Changing a minibinder against a LytTR-type domain

The target is an HTH LytTR-type domain-containing protein from Burkholderiales.

Target sequence: MNITERGRLLRVPLAEVLYFKAELKYLTLRTATQSHVMDGSLSELEQRLGDRFLRVHRNALVAKAAVRELERHVPTDGPADADGDNGGELGWAVRIAHVNEWLAVSRRQVAAVREALAGQR

Starting binder sequence: NNLPPSRRRYMMPPNPEAVRRELEKRGLVLDPGTLYIFIPNEEEEGLSEEELEAIMLEAIAEYLRRQQ

Backbone model:
């Protein structure tokens, strides 16, 4: 290249995005085949991406088209009282299409997840 | 691939409507069904948000021109 170069531009079709998840210092954008680590705010993404996505938890924004199953998720690892994966409490979780992942759903958002599931048929 | 980035910022256009209008002035149509994520190089990581926005706009414009 004969001109000073900018950084790289990635292009991700919205229809391929399964979810955004906040972890520690960054977001993960997940598709069926890849994960992209990015800066950003789930609140800003929620506002910009509109009704196609559902904030299921303070740490997760999920494509409505990607929700498949909603269940009460019983912790299976570690002691129920220990600080482990689910913290020893029964919580709601949603299964994400294509990737066999479950994401936590806050109690406040359970009804919205059920609505998204019903809307798929 | 799920490791934290080594200080790179992945960014989306902060004002997509302004970006769309500017691209339209150039005869370019922004695809509303695509997320554009910019990964600054090391020299760019120190730039202001306004400067990065301008660089992202030019990168998107260049991509769109090649699609024609």
């Amino acid at each position: 290249m004969n001109i000073t170069e900018r950084g790289r531009l990635l292009r991700v079709p919205l229809a391929e995005v399964l979810y955004f998840k906040a972890e520690l210092k960054y977001l993960t954008l997940r598709t069926a085949t890849q994960s992209h680590v990015m800066d950003g705010s789930l609140s800003e993404l929620e506002q910009r991406l509109g009704d196609r996505f559902l904030r299921v938890h303070r740490n997760a924004l999920v494509a409505k088209a990607a929700v498949r199953e909603l269940e009460r998720h019983v912790p299976t690892d570690g002691p129920a009282d220990a600080d482990g994966d689910n913290g020893g409490e029964l919580g709601w979780a949603v299964r994400i299409a294509h990737v066999n992942e479950w994401l936590a759903v806050s109690r406040r958002q359970v009804a919205a997840v059920r609505e998204a599931l019903a809307g798929q048929r | 691939n799920n490791l934290p980035p080594s200080r790179r910022r992945y960014m989306m256009p902060p004002n997509p409507e302004a970006v769309r209008r500017e691209l339209e002035k150039r005869g370019l149509v922004l695809d509303p069904g695509t997320l554009y994520i910019f990964i600054p190089n090391e020299e760019e990581e120190g730039l202001s948000e306004e400067e990065l926005e301008a660089i992202m706009l030019e990168a998107i414009a260049e991509y769109l021109r090649r699609q024609q």

All structures and binding outcomes here are computed predictions, and none comes from an experiment.

1. Problem: Each mutant is built on and compared with the working design, initially the starting binder. What does P5W+E58L do, in a binder loop and the second helix? Solution: Computed binding goes down sharply, and both changes are dropped. Binder P5 rests against target Y26, while binder E58 only grazes target R6. The mutant has no reliable placement, so its contacts cannot show which change is responsible.

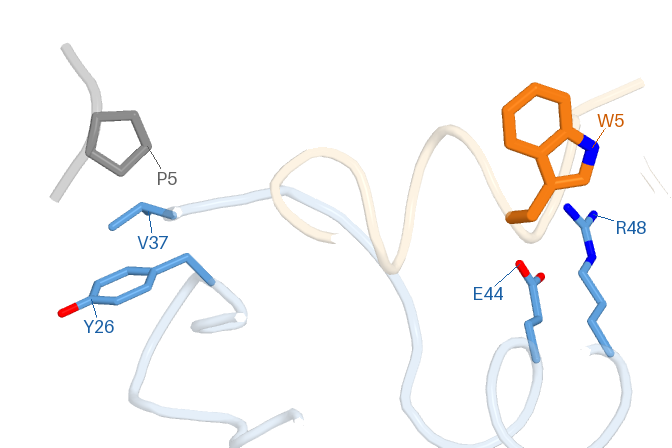
P5W is overlaid on the earlier pose near target Y26 and V37, with the old side chain gray, the new one orange and target residues blue. Dashes in these pictures mark polar contacts in a single prediction; the discussion ignores those that don't recur across predictions.

2. Problem: How does the binder respond to M12T+N41S, both in loops? Solution: Computed binding goes up, and this mutant becomes the working design. Binder M12 lay against target M38 and L45; T12 keeps M38 and adds hydrogen bonds to target D39. Binder N41 only skimmed the target's E5–G7 loop, whereas S41 packs there and hydrogen-bonds to the E5 backbone. Binder P13 and P14 lose their bonds to target R48. Small hydroxyl side chains may suit these polar spots, though neither change is tested alone.

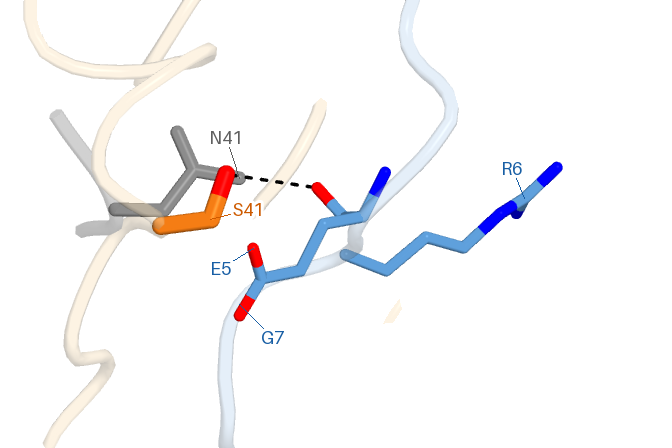
N41S is shown beside target E5, R6 and G7.

3. Problem: What follows from the loop changes Y10S+S41E? Solution: Computed binding goes down steeply, leaving no trustworthy pose, and the mutant is discarded. Binder Y10 packs against target V37 and M38 and bonds backbone to backbone with D39. Glutamate at binder position 41 would bring length and negative charge near target E5, a possible mismatch that this pair cannot isolate.

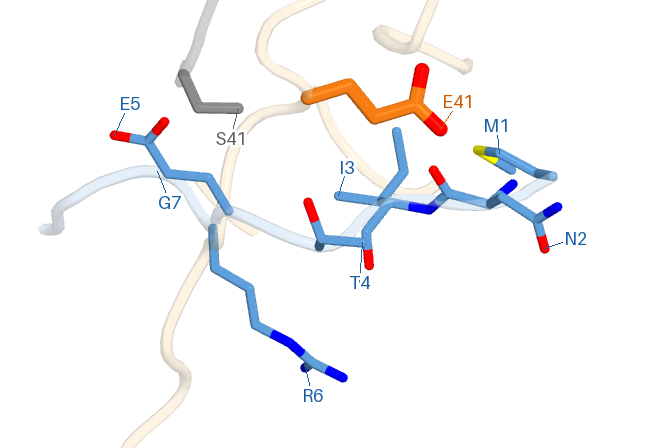
S41E is overlaid on the earlier pose beside target E5, R6 and G7.

4. Problem: What happens with A59L+Y63I in the binder's second helix? Solution: Computed binding goes down, so neither change stays. Binder A59 hardly reached target L9, and Y63 lay against target R11. Both new side chains pack on L9, but binder L35 and I37 lose target M38, and binder I39 loses target L10. Added hydrophobic contact from the helix may come at the expense of the binder strand's fit.

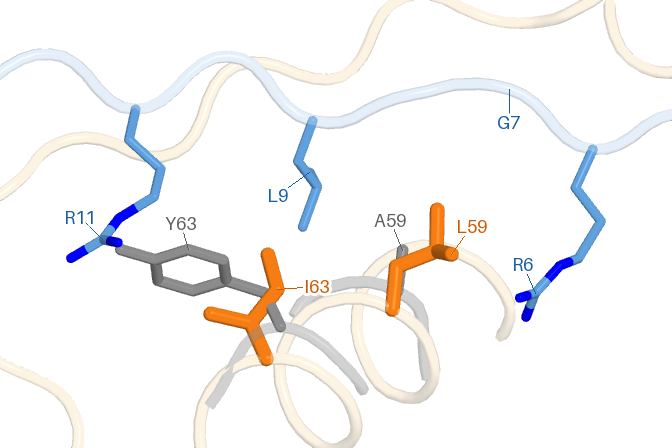
A59L and Y63I are shown near target L9 and R11.

5. Problem: How does Y36F+E43I fare, in the binder's strand and the loop after it? Solution: Computed binding goes down a long way, no dependable pose emerges, and the pair is set aside. Binder Y36 packs on target L9 and R11, and binder E43 hydrogen-bonds to target T4 and the backbone of T4 and E5. Both changes remove polar groups, and either could be responsible.

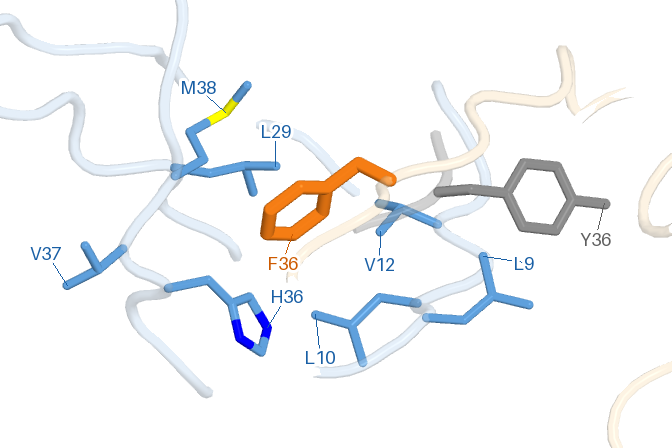
Y36F is shown with target L9, L10, V12 and M38.

6. Problem: What is the effect of S41L+E44K, both in that same loop? Solution: A large drop in computed binding rules the pair out. Binder L41 trades serine's bond to target E5 for a backbone bond to R6. Binder E44 packed on target I3 and R6 and bonded to the G7 backbone; K44 merely brushes target Y26, V37 and D39. The pose shifts, and binder Y10 loses its hold on target V37–D39. Reversing the charge beside an arginine may contribute.

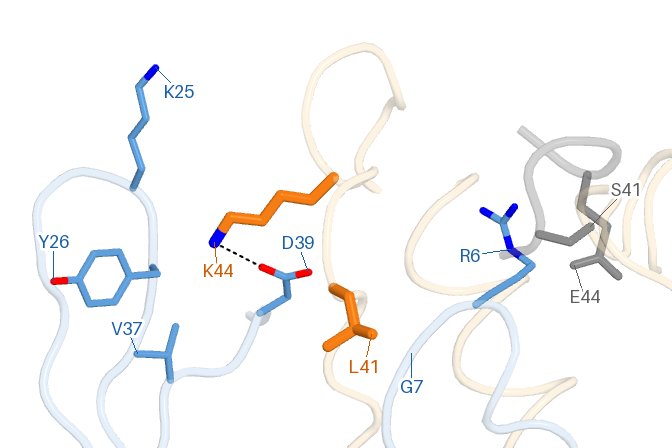
S41L and E44K are shown with the old binder overlaid on the new pose, near target R6, G7, Y26 and D39.

7. Problem: What does L35F do in the binder's strand? Solution: Computed binding goes down, and leucine stays. Binder L35 touches target F20 and M38. F35 keeps these and the backbone bond to target V12, while also packing on V12, L14, L29 and L45. However, binder I37 loses target M38, and binder E43 loses its bonds to target T4. The ring seems to fill this hydrophobic patch at a cost elsewhere.

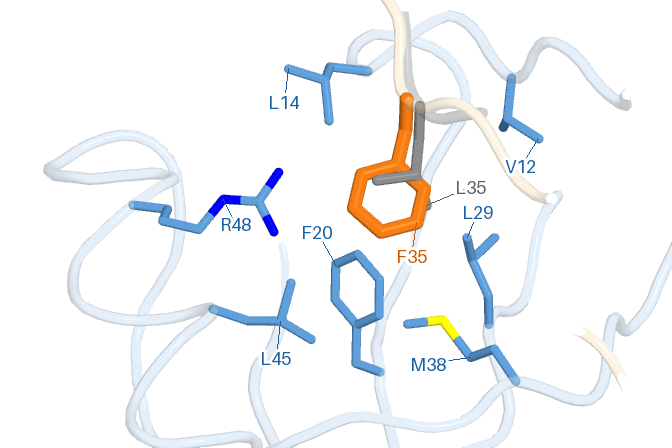
L35F is shown among target V12, L14, F20, L29, M38 and L45.

8. Problem: Where does I37V+E43Q, in the binder's strand and loop, take the prediction? Solution: Computed binding goes down heavily, with no credible pose, and both changes are rejected. Binder I37 bonds to the backbone of target L10 and packs on L10 and M38. Valine shortens that side chain, while glutamine removes binder E43's charge near target T4. At least one of these modest-looking differences appears to matter.

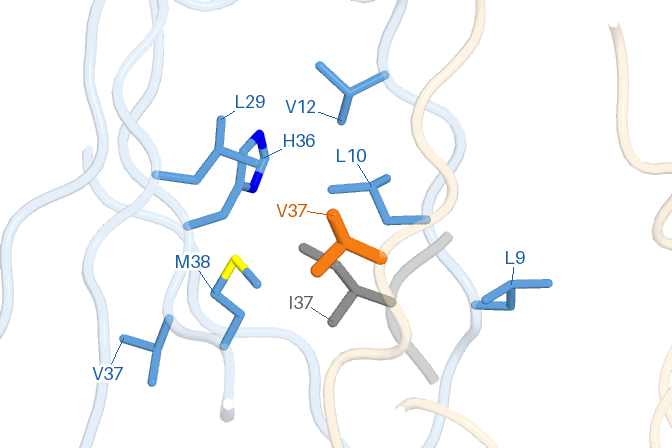
I37V is shown near target L10, V12 and M38.

9. Problem: What comes of I39T+Y63L, in the binder's strand and second helix? Solution: The mutant's computed binding goes down, and the working design stands. Binder T39 keeps the backbone bond to target R8 but loses isoleucine's packing on L10, plausibly because it is smaller and more polar. Binder L63 adds target L9 to tyrosine's contact with R11. The pose also shifts, with binder R9 replacing Y10 as backbone partner of target D39, so the cause stays uncertain.

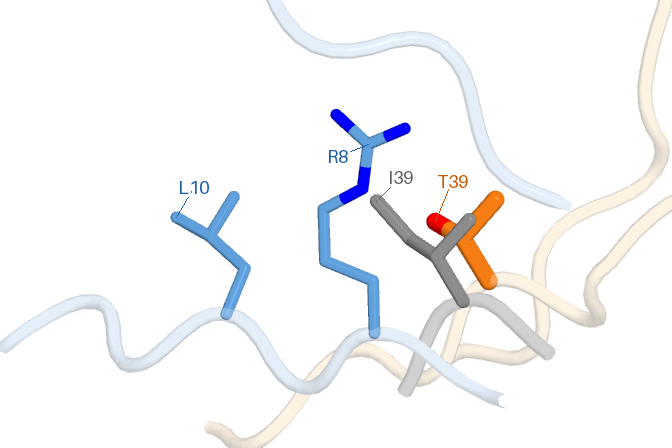
I39T is shown beside target R8 and L10.

10. Problem: How does the strand change F38L affect the binder? Solution: Down goes computed binding, so phenylalanine remains. Binder F38 lies against target G7 and R8, whereas L38 only just reaches R8. Binder S41 and E43 also lose bonds to the backbone of target E5 and T4, respectively. A broad, flat ring probably covers this stretch better and steadies the adjoining binder loop.

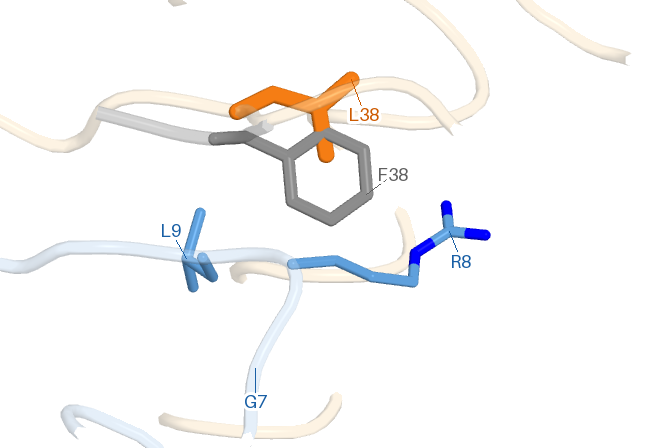
F38L is shown next to target G7, R8 and L9.

11. Problem: What does the loop change E43L do by itself? Solution: Computed binding goes down drastically, the placement becomes uncertain, and glutamate is retained. Leucine cannot make binder E43's side-chain hydrogen bonds around target T4 and E5. Together with the isoleucine and glutamine mutants, this suggests that the site favors a charged hydrogen-bond acceptor, although only leucine is tested alone.

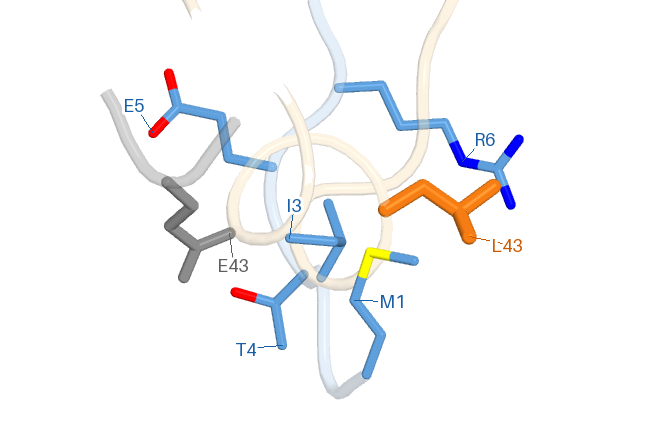
E43L is overlaid on the earlier pose near target T4 and E5.

12. Problem: What about Y36D in the binder's strand? Solution: Computed binding goes down by a wide margin, with no convincing pose, and tyrosine stays. Binder Y36 spans target L9 and R11. Aspartate might pair with the arginine, but it offers little surface to the leucine and is a poor strand former, which may explain the loss.

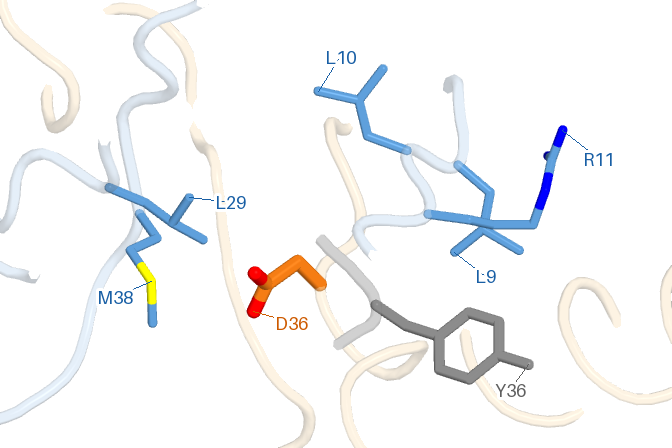
Y36D is overlaid on the earlier pose near target L9 and R11.

13. Problem: What results from L47I, in the loop before the binder's second helix? Solution: Computed binding goes down, and the change is dropped. Binder L47 touches target M1, while I47 finds no lasting partner. Binder F38, S41 and E44 gain contacts with target R6, but S41 lets go of target E5. Branching nearer the backbone may reshape the loop unfavorably.

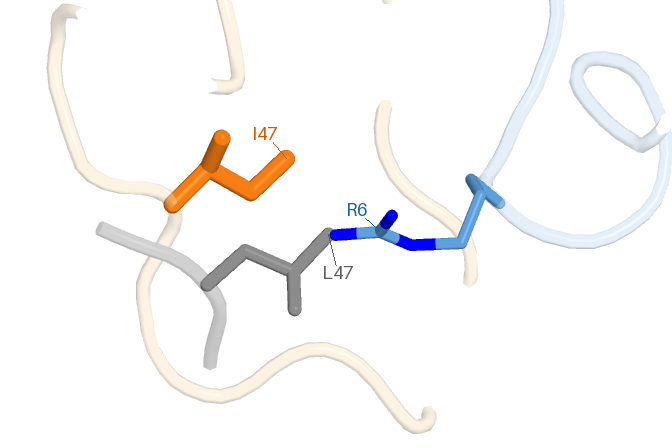
L47I is shown with the old binder overlaid on the new pose, along with target R6.

14. Problem: How does the binder take the loop change T12K? Solution: Threonine stays, because computed binding goes down. Binder T12 packs on target M38 and hydrogen-bonds to D39, while K12 only leans against D39. No salt bridge appears despite the opposite charges, so a short hydroxyl side chain seems the better match.

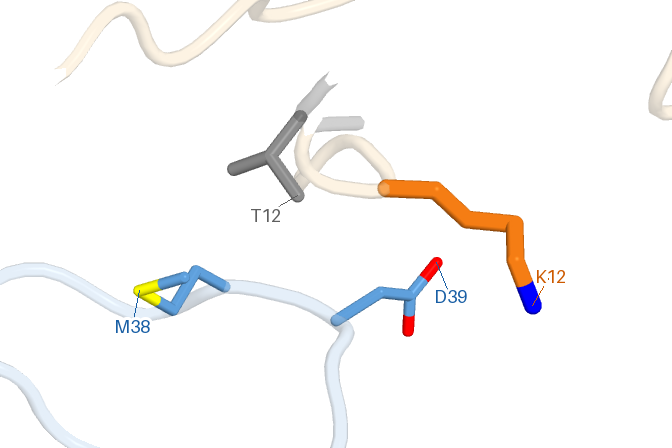
T12K is shown beside target M38 and D39.

15. Problem: What does Y10G do in that same binder loop? Solution: Computed binding goes up, making this the working design. Binder G10 gives up tyrosine's packing on target V37 and M38, but keeps the backbone bond to D39 and adds one to V37. Neighboring binder R9 now packs on target Y26 and V37 and bonds to the K25 backbone. Glycine probably lets the loop lie closer, outweighing the loss of binder L35 and I37 contacts with target M38.

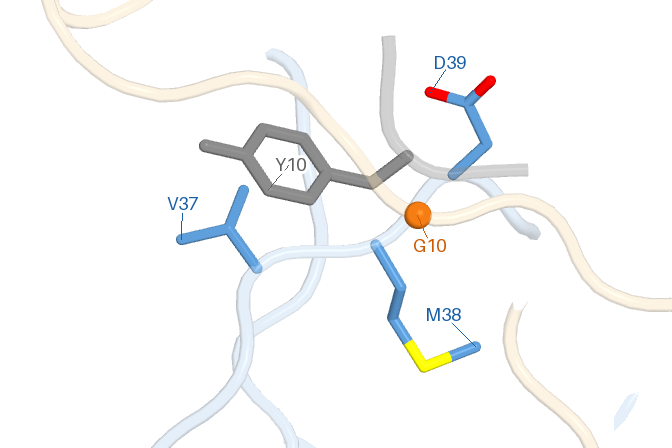
Y10G is shown along target V37, M38 and D39.

16. Problem: With G10 in place, what is the effect of the loop change S41D? Solution: Computed binding goes down sharply, no pose is reliable, and serine remains. Binder S41 nestles against target E5 and R6 and bonds to the E5 backbone. Aspartate adds charge and cannot donate a side-chain hydrogen bond. A preference for a small donor would also fit the asparagine, glutamate and leucine results.

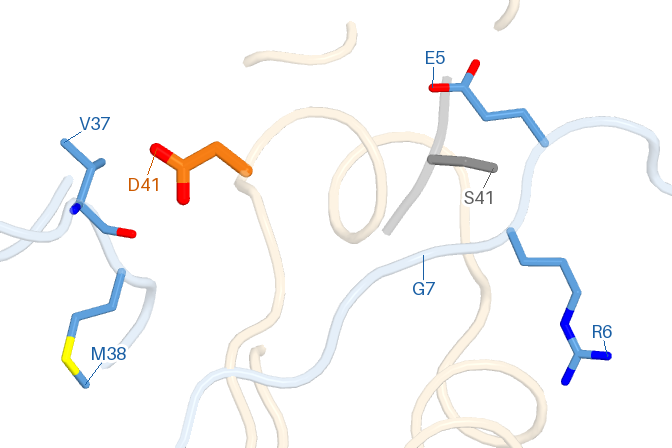
S41D is overlaid on the earlier pose near target E5, R6 and G7.

17. Problem: What does P13I do in the binder's opening loop? Solution: Computed binding holds about level, and the change is not adopted. Binder P13 has no persistent target contact, while I13 bonds through its backbone to target R48. That bond apparently adds little overall.

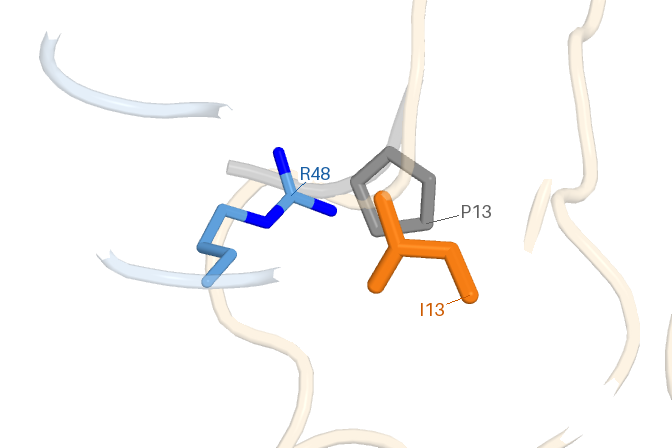
P13I is shown near target R48.

18. Problem: How does N15F, further along that loop, fare? Solution: Computed binding goes down, and asparagine is kept. Neither side chain touches the target consistently. Binder L35 regains target M38 and binder R9 loses target Y26, but the contacts offer no clear explanation.

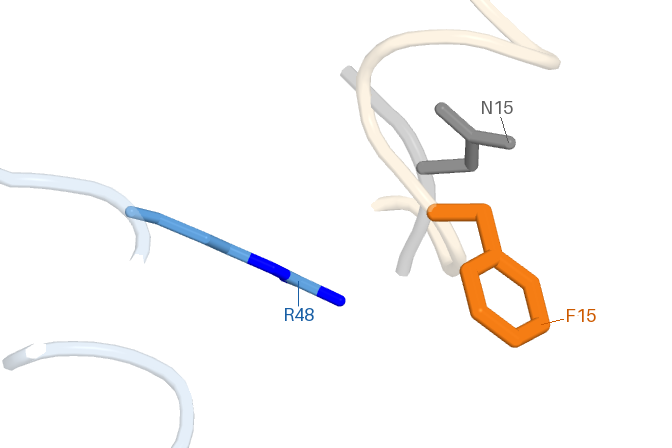
N15F is shown with target R48.

19. Problem: What happens with P13I+G33D, the latter just before the binder's strand? Solution: Computed binding goes down steeply, and the pair is rejected. Binder I13 only grazes target D39. Binder D33 keeps glycine's backbone bond to target L14 and adds a salt bridge to R52, yet binder R9 loses target Y26 and M38. Since P13I alone is neutral, G33D or the combination is implicated, perhaps because entry into the strand needs glycine's flexibility.

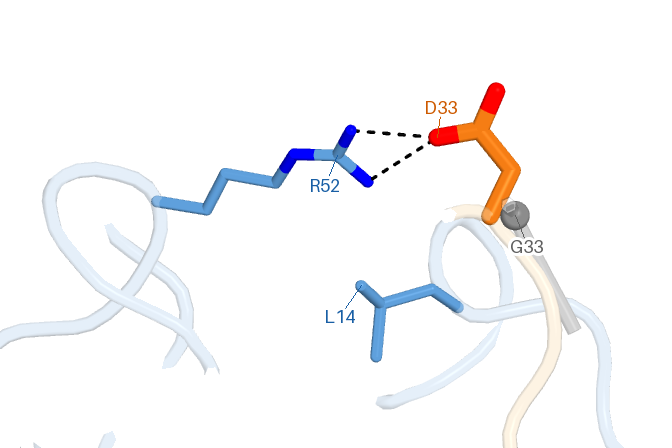
G33D is shown near target L14 and R52.

The best design overall carries Y10G+M12T+N41S, and its computed binding is far above that of the start, with a confidently predicted interface.

Final sequence: NNLPPSRRRGMTPPNPEAVRRELEKRGLVLDPGTLYIFIPSEEEEGLSEEELEAIMLEAIAEYLRRQQ

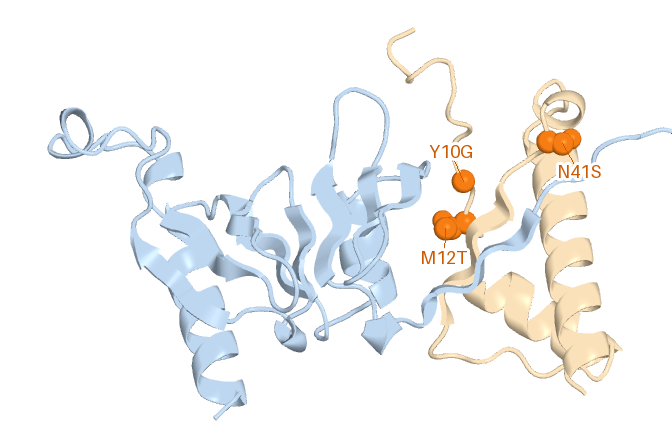
The final complex shows the target in pale blue, the binder in pale orange and the side chains that differ from the start as orange spheres.

The predictions favor a binder strand paired with the target's R8–V12 strand through the backbones of L35, I37 and I39. These hydrophobic positions do best as they are, with leucine preferred to phenylalanine at 35. Between them, binder Y36 and F38 lay aromatic rings across target G7–R11, and binder G33 leads into the strand. From the second helix, binder I60 and Y63 cover target L9, while E62 pairs with target R6.

On one flank, the predictions favor a small hydroxyl at binder position 41 and glutamate at 43 to hydrogen-bond with target T4 and E5, with binder E44 beside target R6. On the other, they favor glycine at binder position 10 for backbone pairing with target V37 and D39, R9 reaching target Y26 and D39, and threonine over lysine at 12.

They disfavor acidic residues at binder positions 36 and 41, leucine at 38 or 43, and extra packing or salt bridges that come at the expense of the strand and its flanking loops.